Interviewer: We start with a nanobody against an AsnC family protein from an unclassified Candidatus Bathyarchaeota archaeon.

Target: MSERPVKAYILAIVRRGTEHDVAQRIRKFEDVTEVLITYGMWDIAARIETESLGKLDKIITDIRRITEIEQTNTLIGA

Starting design: EVQLQASGGGFVQPGGSLRLSCAASGYIGSFPAVGWFRQAPGKEREFVSAISTRGGPTTYYADSVKGRFTISRDNSKNTVYLQMNSLRAEDTATYYCAPAVGIGGEIFYYSLPYWGQGTQVTVSS

Folding the sequences together gives this model.
């Protein structure tokens, strides 16, 4: 078992005008520690700290079910 | 889009050496960093090492490989190398390379759609 939390970011592009609503929905997910609305290539960056890669995958999969999300990328911490 | 391809794995005796290559299909500086990770059967993926692609090379190592592995790059070949020395049975794994980025002093990698099949390293007597 890992001796430290798995750290990740999920980056999202969302439907124009839904940035605040999607960010609030992402903040409610377990192990999401920070959500920022950004300008540039991505609209939202969310930090996740969780206990395993398996749990991380579940969290990301559930976030991706948010209808207004058009594209995501996941960054996994070393 | 620039893609990364790992190669150079093989079979080696404990104490032996291997050199892995991570070749980019285009300009490697398109990523701020490139990293290696590994996965053994039945275990979770594990960070091994990373190197910045811009400026003077900044290198990062997991504690389990410090002093034994050396990451380097050759910008003229758009390739990152991992020199693995003093190999042990626990180094047996599939090794993958992936684009990486530093955020707040931490190294992050893109998820698996950006990683190839990897290259197998087997350390056995």
């Amino acid at each position: 078992m890992s001796e430290r939390p798995v750290k990740a970011y999920i980056l999202a592009i969302v439907r124009r005008g839904t940035e605040h609503d999607v960010a609030q929905r992402i903040r409610k997910f377990e192990d999401v520690t920070e959500v920022l609305i950004t300008y540039g290539m991505w609209d939202i960056a969310a930090r996740i700290e969780t206990e395993s890669l398996g749990k991380l995958d579940k969290i990301i999969t559930d976030i991706r079910r948010i209808t207004e999300i058009e594209q995501t990328n996941t960054l996994i911490g070393a | 889009e620039v893609q990364l391809q790992a190669s150079g794995g093989g079979f080696v005796q404990p104490g032996g050496s291997l050199r892995l290559s991570c070749a980019a299909s285009g300009y490697i500086g398109s990523f701020p960093a490139v990293g290696w990770f590994r996965q053994a059967p039945g275990k979770e993926r594990e960070f091994v090492s990373a190197i910045s692609t811009r400026g003077g090379p900044t290198t990062y190592y997991a504690d389990s490989v410090k002093g034994r592995f050396t990451i380097s790059r050759d910008n003229s070949k758009n390739t990152v190398y991992l020199q693995m020395n003093s190999l042990r049975a626990e180094d047996t794994a599939t090794y993958y390379c992936a684009p990486a980025v530093g955020i707040g002093g931490e190294i992050f990698y893109y998820s698996l759609p950006y990683w190839g099949q990897g290259t197998q390293v087997t350390v056995s007597s």

How does it sit?

Designer: These structures and outcomes are all computed, with nothing measured at the bench. Numbering runs sequentially along each chain, with no antibody scheme.

The binder's CDR3 lies along a target strand, with Ile107, Tyr109 and Ser111 making backbone hydrogen bonds to the target's Ala78, Ile76 and Thr74. Its Phe108 rests against target residues Lys7 to Tyr9 and Leu75 to Gly77, while its Glu106 forms salt bridges with Lys7 and Arg47. The binder's Val101 touches Leu75, and Ile103 touches Tyr9. From the framework, Phe47 meets the target's Ala78, and Glu44 meets Leu53.

Interviewer: What happens if we change the binder's isoleucine 107 to glycine and phenylalanine 108 to leucine?

Designer: That is a predicted loss, and the binder can no longer be placed reliably. Glycine removes the side chain that touched the target's Ala78, and leucine replaces the ring lying between Tyr9 and Leu75. Either could be responsible.

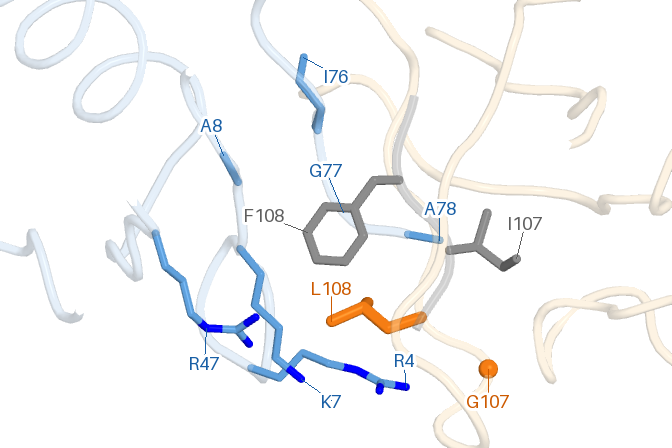
Isoleucine 107 to glycine and phenylalanine 108 to leucine, overlaid on the earlier pose, with old side chains gray, new ones orange and target residues, including Lys7, Ile76 and Ala78, blue. These views use one predicted model apiece and draw its polar contacts as dashes; the description keeps to bonds found in a majority of the models.

Interviewer: And glycine 56 to serine, glycine 102 to valine and tyrosine 110 to tryptophan?

Designer: Computed binding goes up, making this the running best. Tyr110 touched the target's Asn73 and Leu75, whereas tryptophan keeps only Leu75. Positions 56 in CDR2 and 102 in CDR3 make no lasting contact before or after. Replacing glycines may stiffen the loops, but the contacts don't explain the gain.

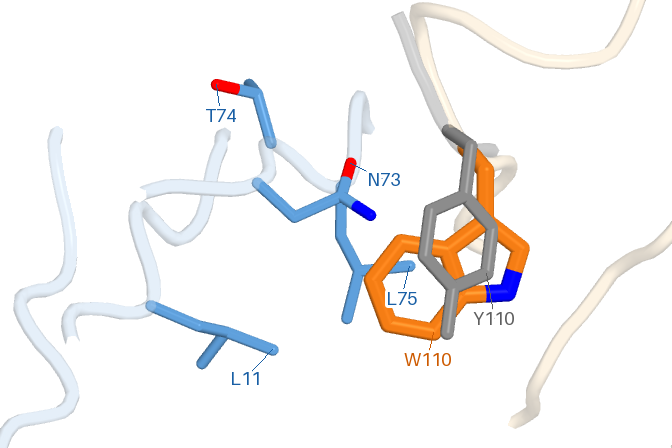
Tyrosine 110 to tryptophan, beside the target's Leu11, Asn73 and Leu75.

Interviewer: What about tyrosine 109 to leucine with leucine 112 to isoleucine?

Designer: The design scores below the running best, and its placement becomes uncertain. Tyr109 lay along the target's Ile76, Gly77 and Ala78, while Leu112 had no regular contact. Leucine may cover that stretch less well than a flat ring, though the changes aren't separated here.

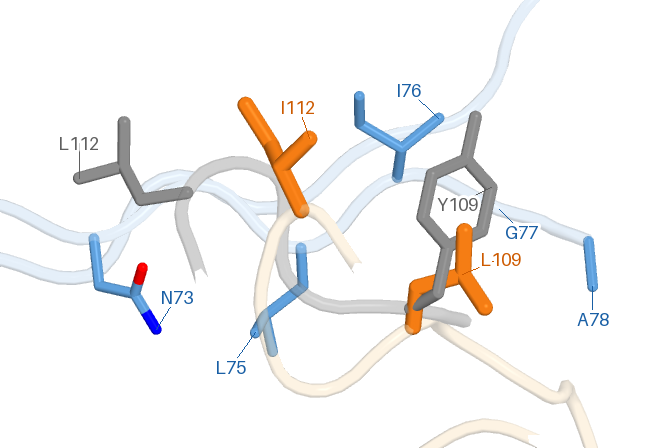
Tyrosine 109 to leucine and leucine 112 to isoleucine, near target residues Leu75 to Ala78.

Interviewer: Suppose we change phenylalanine 108 to tryptophan and serine 111 to threonine.

Designer: The predicted loss is large, with no dependable binding arrangement. Both positions sat against the target strand, Phe108 at Leu75 to Gly77 and Ser111 at Thr74 and Ile76. A bigger ring and a branched side chain together may be hard to accommodate.

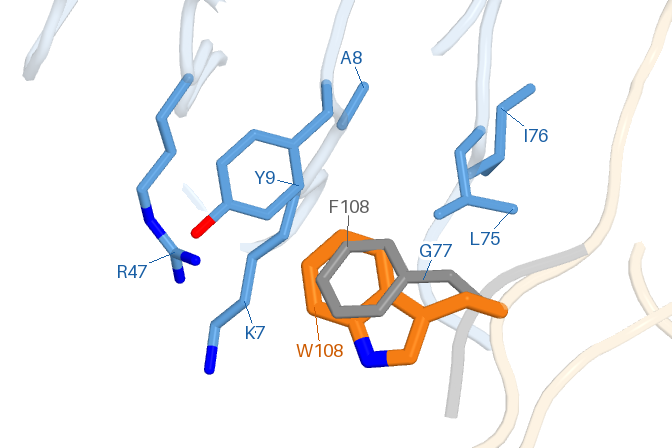
Phenylalanine 108 to tryptophan, among the target's Lys7, Tyr9, Leu75 and Gly77.

Interviewer: How does glutamate 106 to phenylalanine fare with phenylalanine 108 to threonine?

Designer: The pair is predicted to destabilize the complex severely, leaving the pose unresolved. An uncharged ring cannot replace Glu106's salt bridges to the target's Lys7 and Arg47, and threonine offers far less nonpolar surface than Phe108. Both losses may matter.

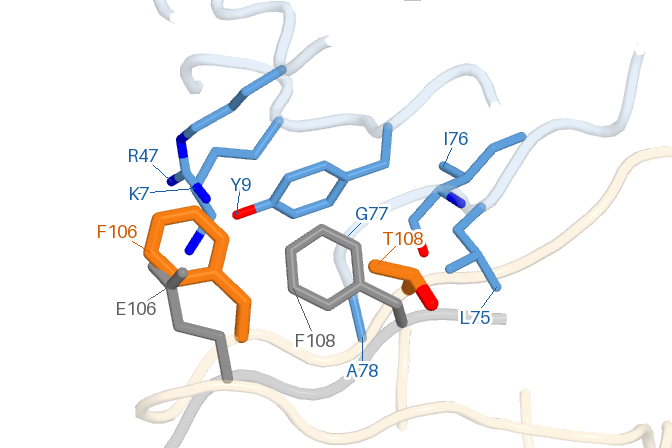
Glutamate 106 to phenylalanine and phenylalanine 108 to threonine, overlaid on the earlier pose near the target's Lys7, Tyr9 and Arg47.

Interviewer: And isoleucine 107 to threonine with phenylalanine 108 to leucine?

Designer: Computed binding goes down sharply, and no trustworthy pose emerges. Threonine keeps isoleucine's branching but brings a hydroxyl to what was a nonpolar contact with the target's Ala78. Leucine at 108 appears in both losing designs that alter 107, which makes it a suspect without isolating it.

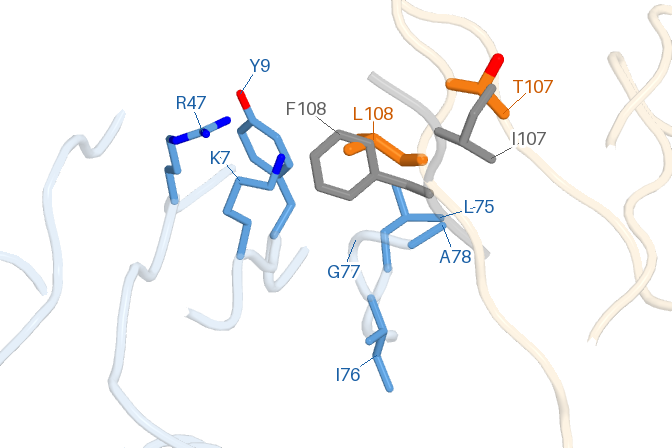
Isoleucine 107 to threonine and phenylalanine 108 to leucine, overlaid on the earlier pose by the target's Tyr9, Leu75 and Ala78.

Interviewer: What comes of phenylalanine 108 to tryptophan, tyrosine 109 to glutamate and serine 111 to tyrosine?

Designer: This scores far below the running best, and where it docks is unclear. Two side chains along the target strand grow, and a charge replaces the ring that covered the target's Ile76 to Ala78. That largely nonpolar patch probably suits glutamate poorly, but the blame can't be divided.

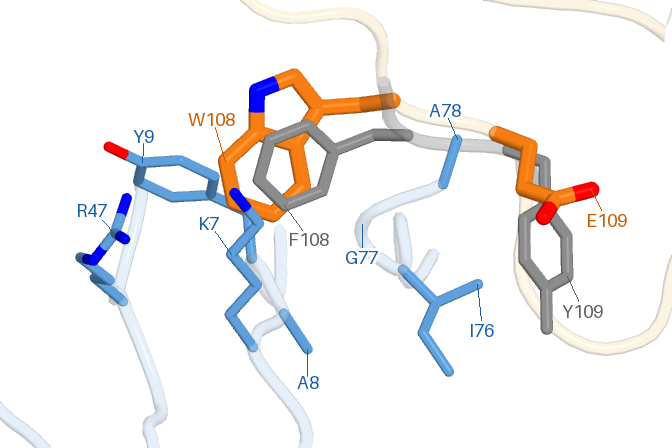
Phenylalanine 108 to tryptophan and tyrosine 109 to glutamate, with the target's Lys7, Tyr9, Ile76 and Ala78.

Interviewer: What does tryptophan 110 to phenylalanine do alone?

Designer: It is predicted to be harmless, scoring about level, so the running best keeps tryptophan. Phenylalanine retains the contact with the target's Leu75 and adds Asn73. Either ring seems able to cover that leucine.

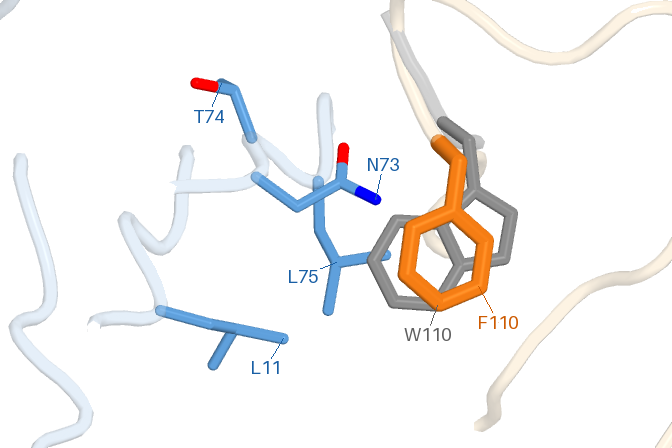
Tryptophan 110 to phenylalanine, beside the target's Leu11, Asn73 and Leu75.

Interviewer: How about arginine 54 to isoleucine and proline 113 to alanine?

Designer: That brings a large predicted gain and becomes the running best. Neither position, in CDR2 and CDR3 respectively, holds a contact with the target before or after. Nearby, the binder's Ser111 gains another hydrogen bond to the backbone of the target's Thr74. Removing proline might let the loop settle better, but the effect looks indirect and can't be assigned to one change.

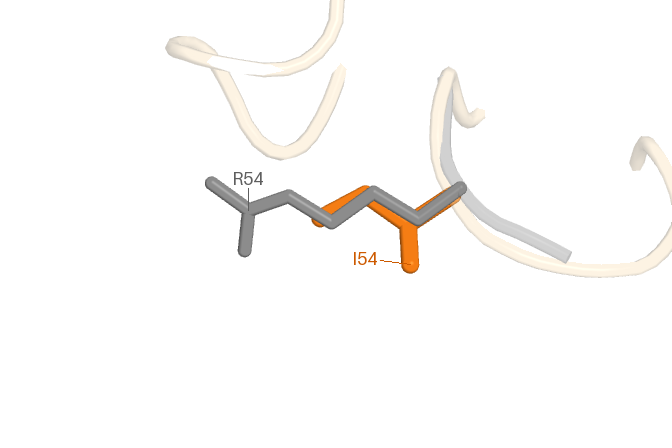
Arginine 54 to isoleucine, with the old binder overlaid on the new pose and no target residue near enough to draw.

Interviewer: What if we change only tyrosine 109 to leucine?

Designer: The change is predicted to be harmful. The backbone hydrogen bond to the target's Ile76 survives, but the packing against Ile76 and Ala78 disappears, and the binder's Phe47 also loses Ala78. This suggests that tyrosine's side chain adds something beyond the backbone pairing.

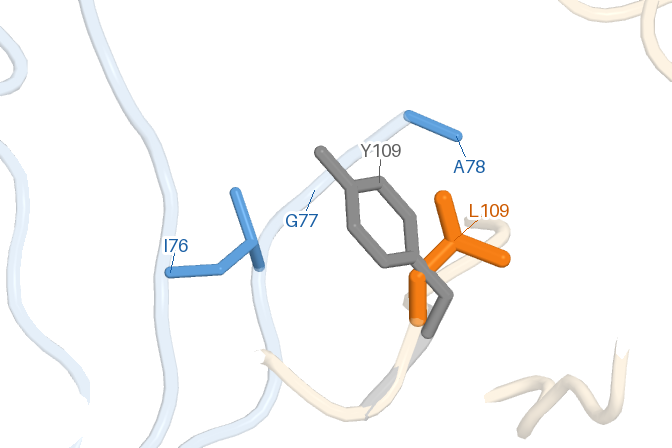
Tyrosine 109 to leucine, next to the target's Ile76, Gly77 and Ala78.

Interviewer: And isoleucine 107 to leucine with tyrosine 109 to phenylalanine?

Designer: Computed binding goes down steeply. Both backbone bonds remain and both residues still touch the target's Ala78, but position 109 stops packing against Ile76. Further along, the binder's Trp110 loses Leu11 and Asn73, and Ser111 loses its extra bond to Thr74. Even these conservative changes appear to shift the loop.

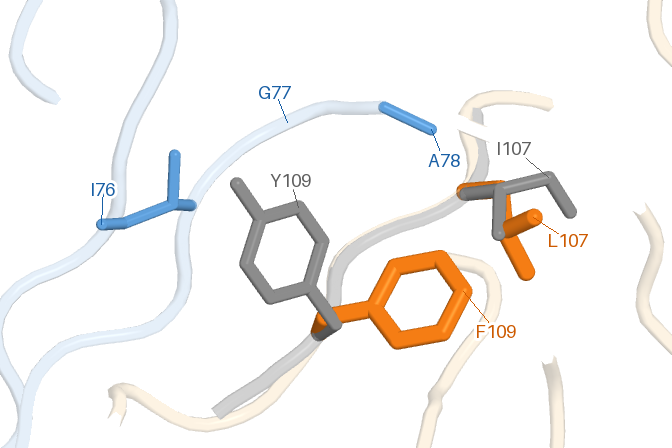
Isoleucine 107 to leucine and tyrosine 109 to phenylalanine, along the target's Ile76 to Ala78.

Interviewer: What happens with serine 111 to glycine?

Designer: It is predicted to destabilize the complex. The backbone pairing with the target's Thr74 stays, but the side chain's hydrogen bond and its packing against Thr74 and Ile76 go. The binder's Trp110 also slips from Leu11 and Asn73. Glycine may leave a gap and loosen the loop.

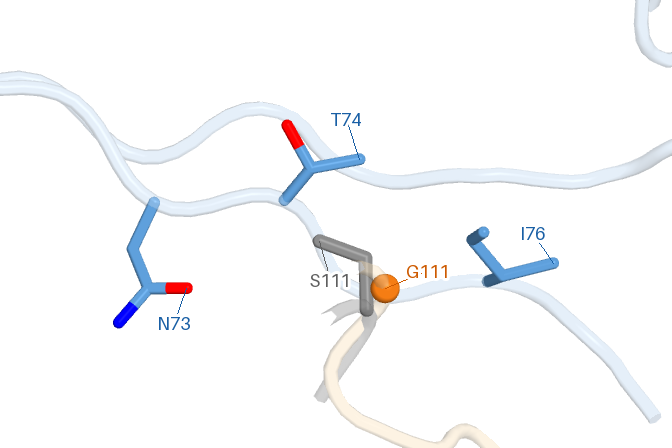
Serine 111 to glycine, by the target's Asn73, Thr74 and Ile76.

Interviewer: Take phenylalanine 108 to tryptophan, tryptophan 110 to glutamine and serine 111 to tyrosine.

Designer: Together they give a predicted loss. Trp108 keeps phenylalanine's contacts, so a larger ring can fit there. Gln110 hydrogen-bonds to the target's Asn73 but gives up Leu11 and Leu75. Tyr111 loses serine's extra bond to Thr74, yet reaches the target's Leu53, Leu56 and Ile60 and hydrogen-bonds to Asp57. Those additions may not repay the lost nonpolar cover at 110, though no change is isolated.

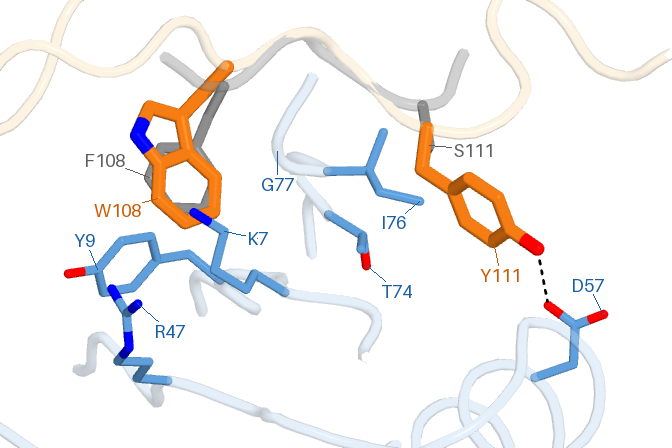
Phenylalanine 108 to tryptophan and serine 111 to tyrosine, with the target's Tyr9, Asp57, Thr74 and Ile76.

Interviewer: And serine 111 to alanine?

Designer: Alanine is predicted to be helpful, and this becomes the running best. It gives up the hydroxyl's hydrogen bond but keeps the backbone pairing with the target's Thr74 and the packing against Thr74 and Ile76. Considering glycine's result, the useful feature seems to be a small side chain filling the space, and a methyl avoids the cost of burying a polar group.

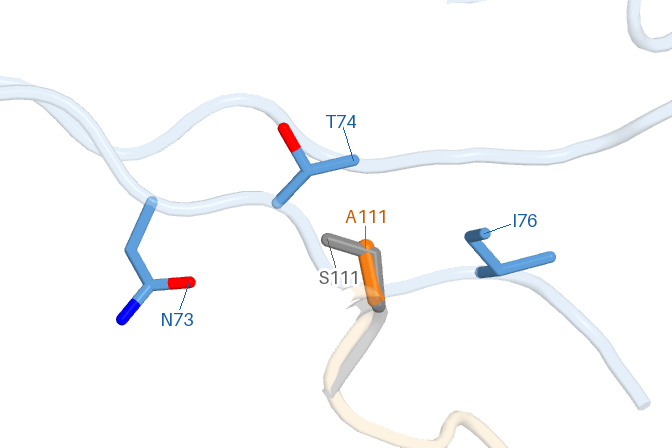
Serine 111 to alanine, by the target's Asn73, Thr74 and Ile76.

Interviewer: What about valine 101 to leucine, phenylalanine 108 to tyrosine and tyrosine 109 to lysine?

Designer: The design scores far below the running best and has no convincing pose. Val101 and Phe108 both touched the target's Leu75, so enlarging them could crowd it. Lysine also puts a charge where a ring covered Ile76 and Ala78. Any of these could contribute.

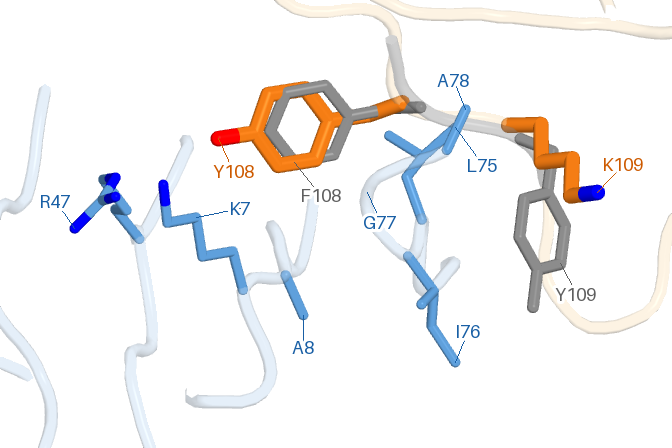
Phenylalanine 108 to tyrosine and tyrosine 109 to lysine, near the target's Lys7, Leu75, Ile76 and Ala78.

Interviewer: And isoleucine 107 to valine with tyrosine 109 to tryptophan?

Designer: Computed binding goes down. Both backbone bonds persist and valine still touches the target's Ala78, but Trp109 contacts Ile76 without reaching Ala78. Thinner cover of that alanine is a plausible cause, from either change.

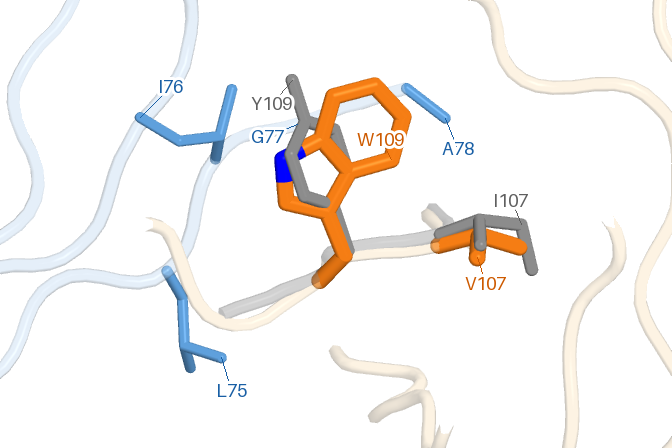
Isoleucine 107 to valine and tyrosine 109 to tryptophan, along the target's Leu75 to Ala78.

Interviewer: Which design comes out best overall?

Designer: The one carrying Ile54, Ser56, Val102, Trp110, Ala111 and Ala113. It scores far above the start, with a confidently predicted interface.

Final design: EVQLQASGGGFVQPGGSLRLSCAASGYIGSFPAVGWFRQAPGKEREFVSAISTIGSPTTYYADSVKGRFTISRDNSKNTVYLQMNSLRAEDTATYYCAPAVVIGGEIFYWALAYWGQGTQVTVSS

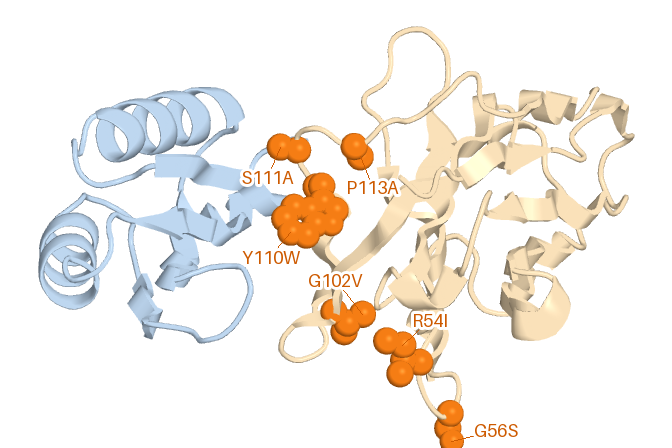
The whole final complex, with the target pale blue, the binder pale orange and side chains that differ from the start as orange spheres.

Interviewer: So what does this target want from a binder?

Designer: The predictions favor a CDR3 whose backbone pairs with the target's Thr74, Ile76 and Ala78 through positions 111, 109 and 107. They favor tyrosine at 109, an aromatic ring at 110 over the target's Leu75, and alanine at 111 ahead of serine or glycine.

They also favor keeping the binder's Phe108 between the target's Tyr9 and Leu75, Ile107 against Ala78, and the acidic Glu106 beside Lys7 and Arg47. Every design altering these scores lower, though always with other changes present. The binder's Phe47, Val101 and Ile103 supply nonpolar contacts around them.

Avoid leucine at 109 and glycine at 111, and be wary of charges at 109 or several simultaneous changes along the paired strand. Positions outside the contact surface deserve attention too, since the largest predicted gain comes from a pair that makes no steady contact with the target.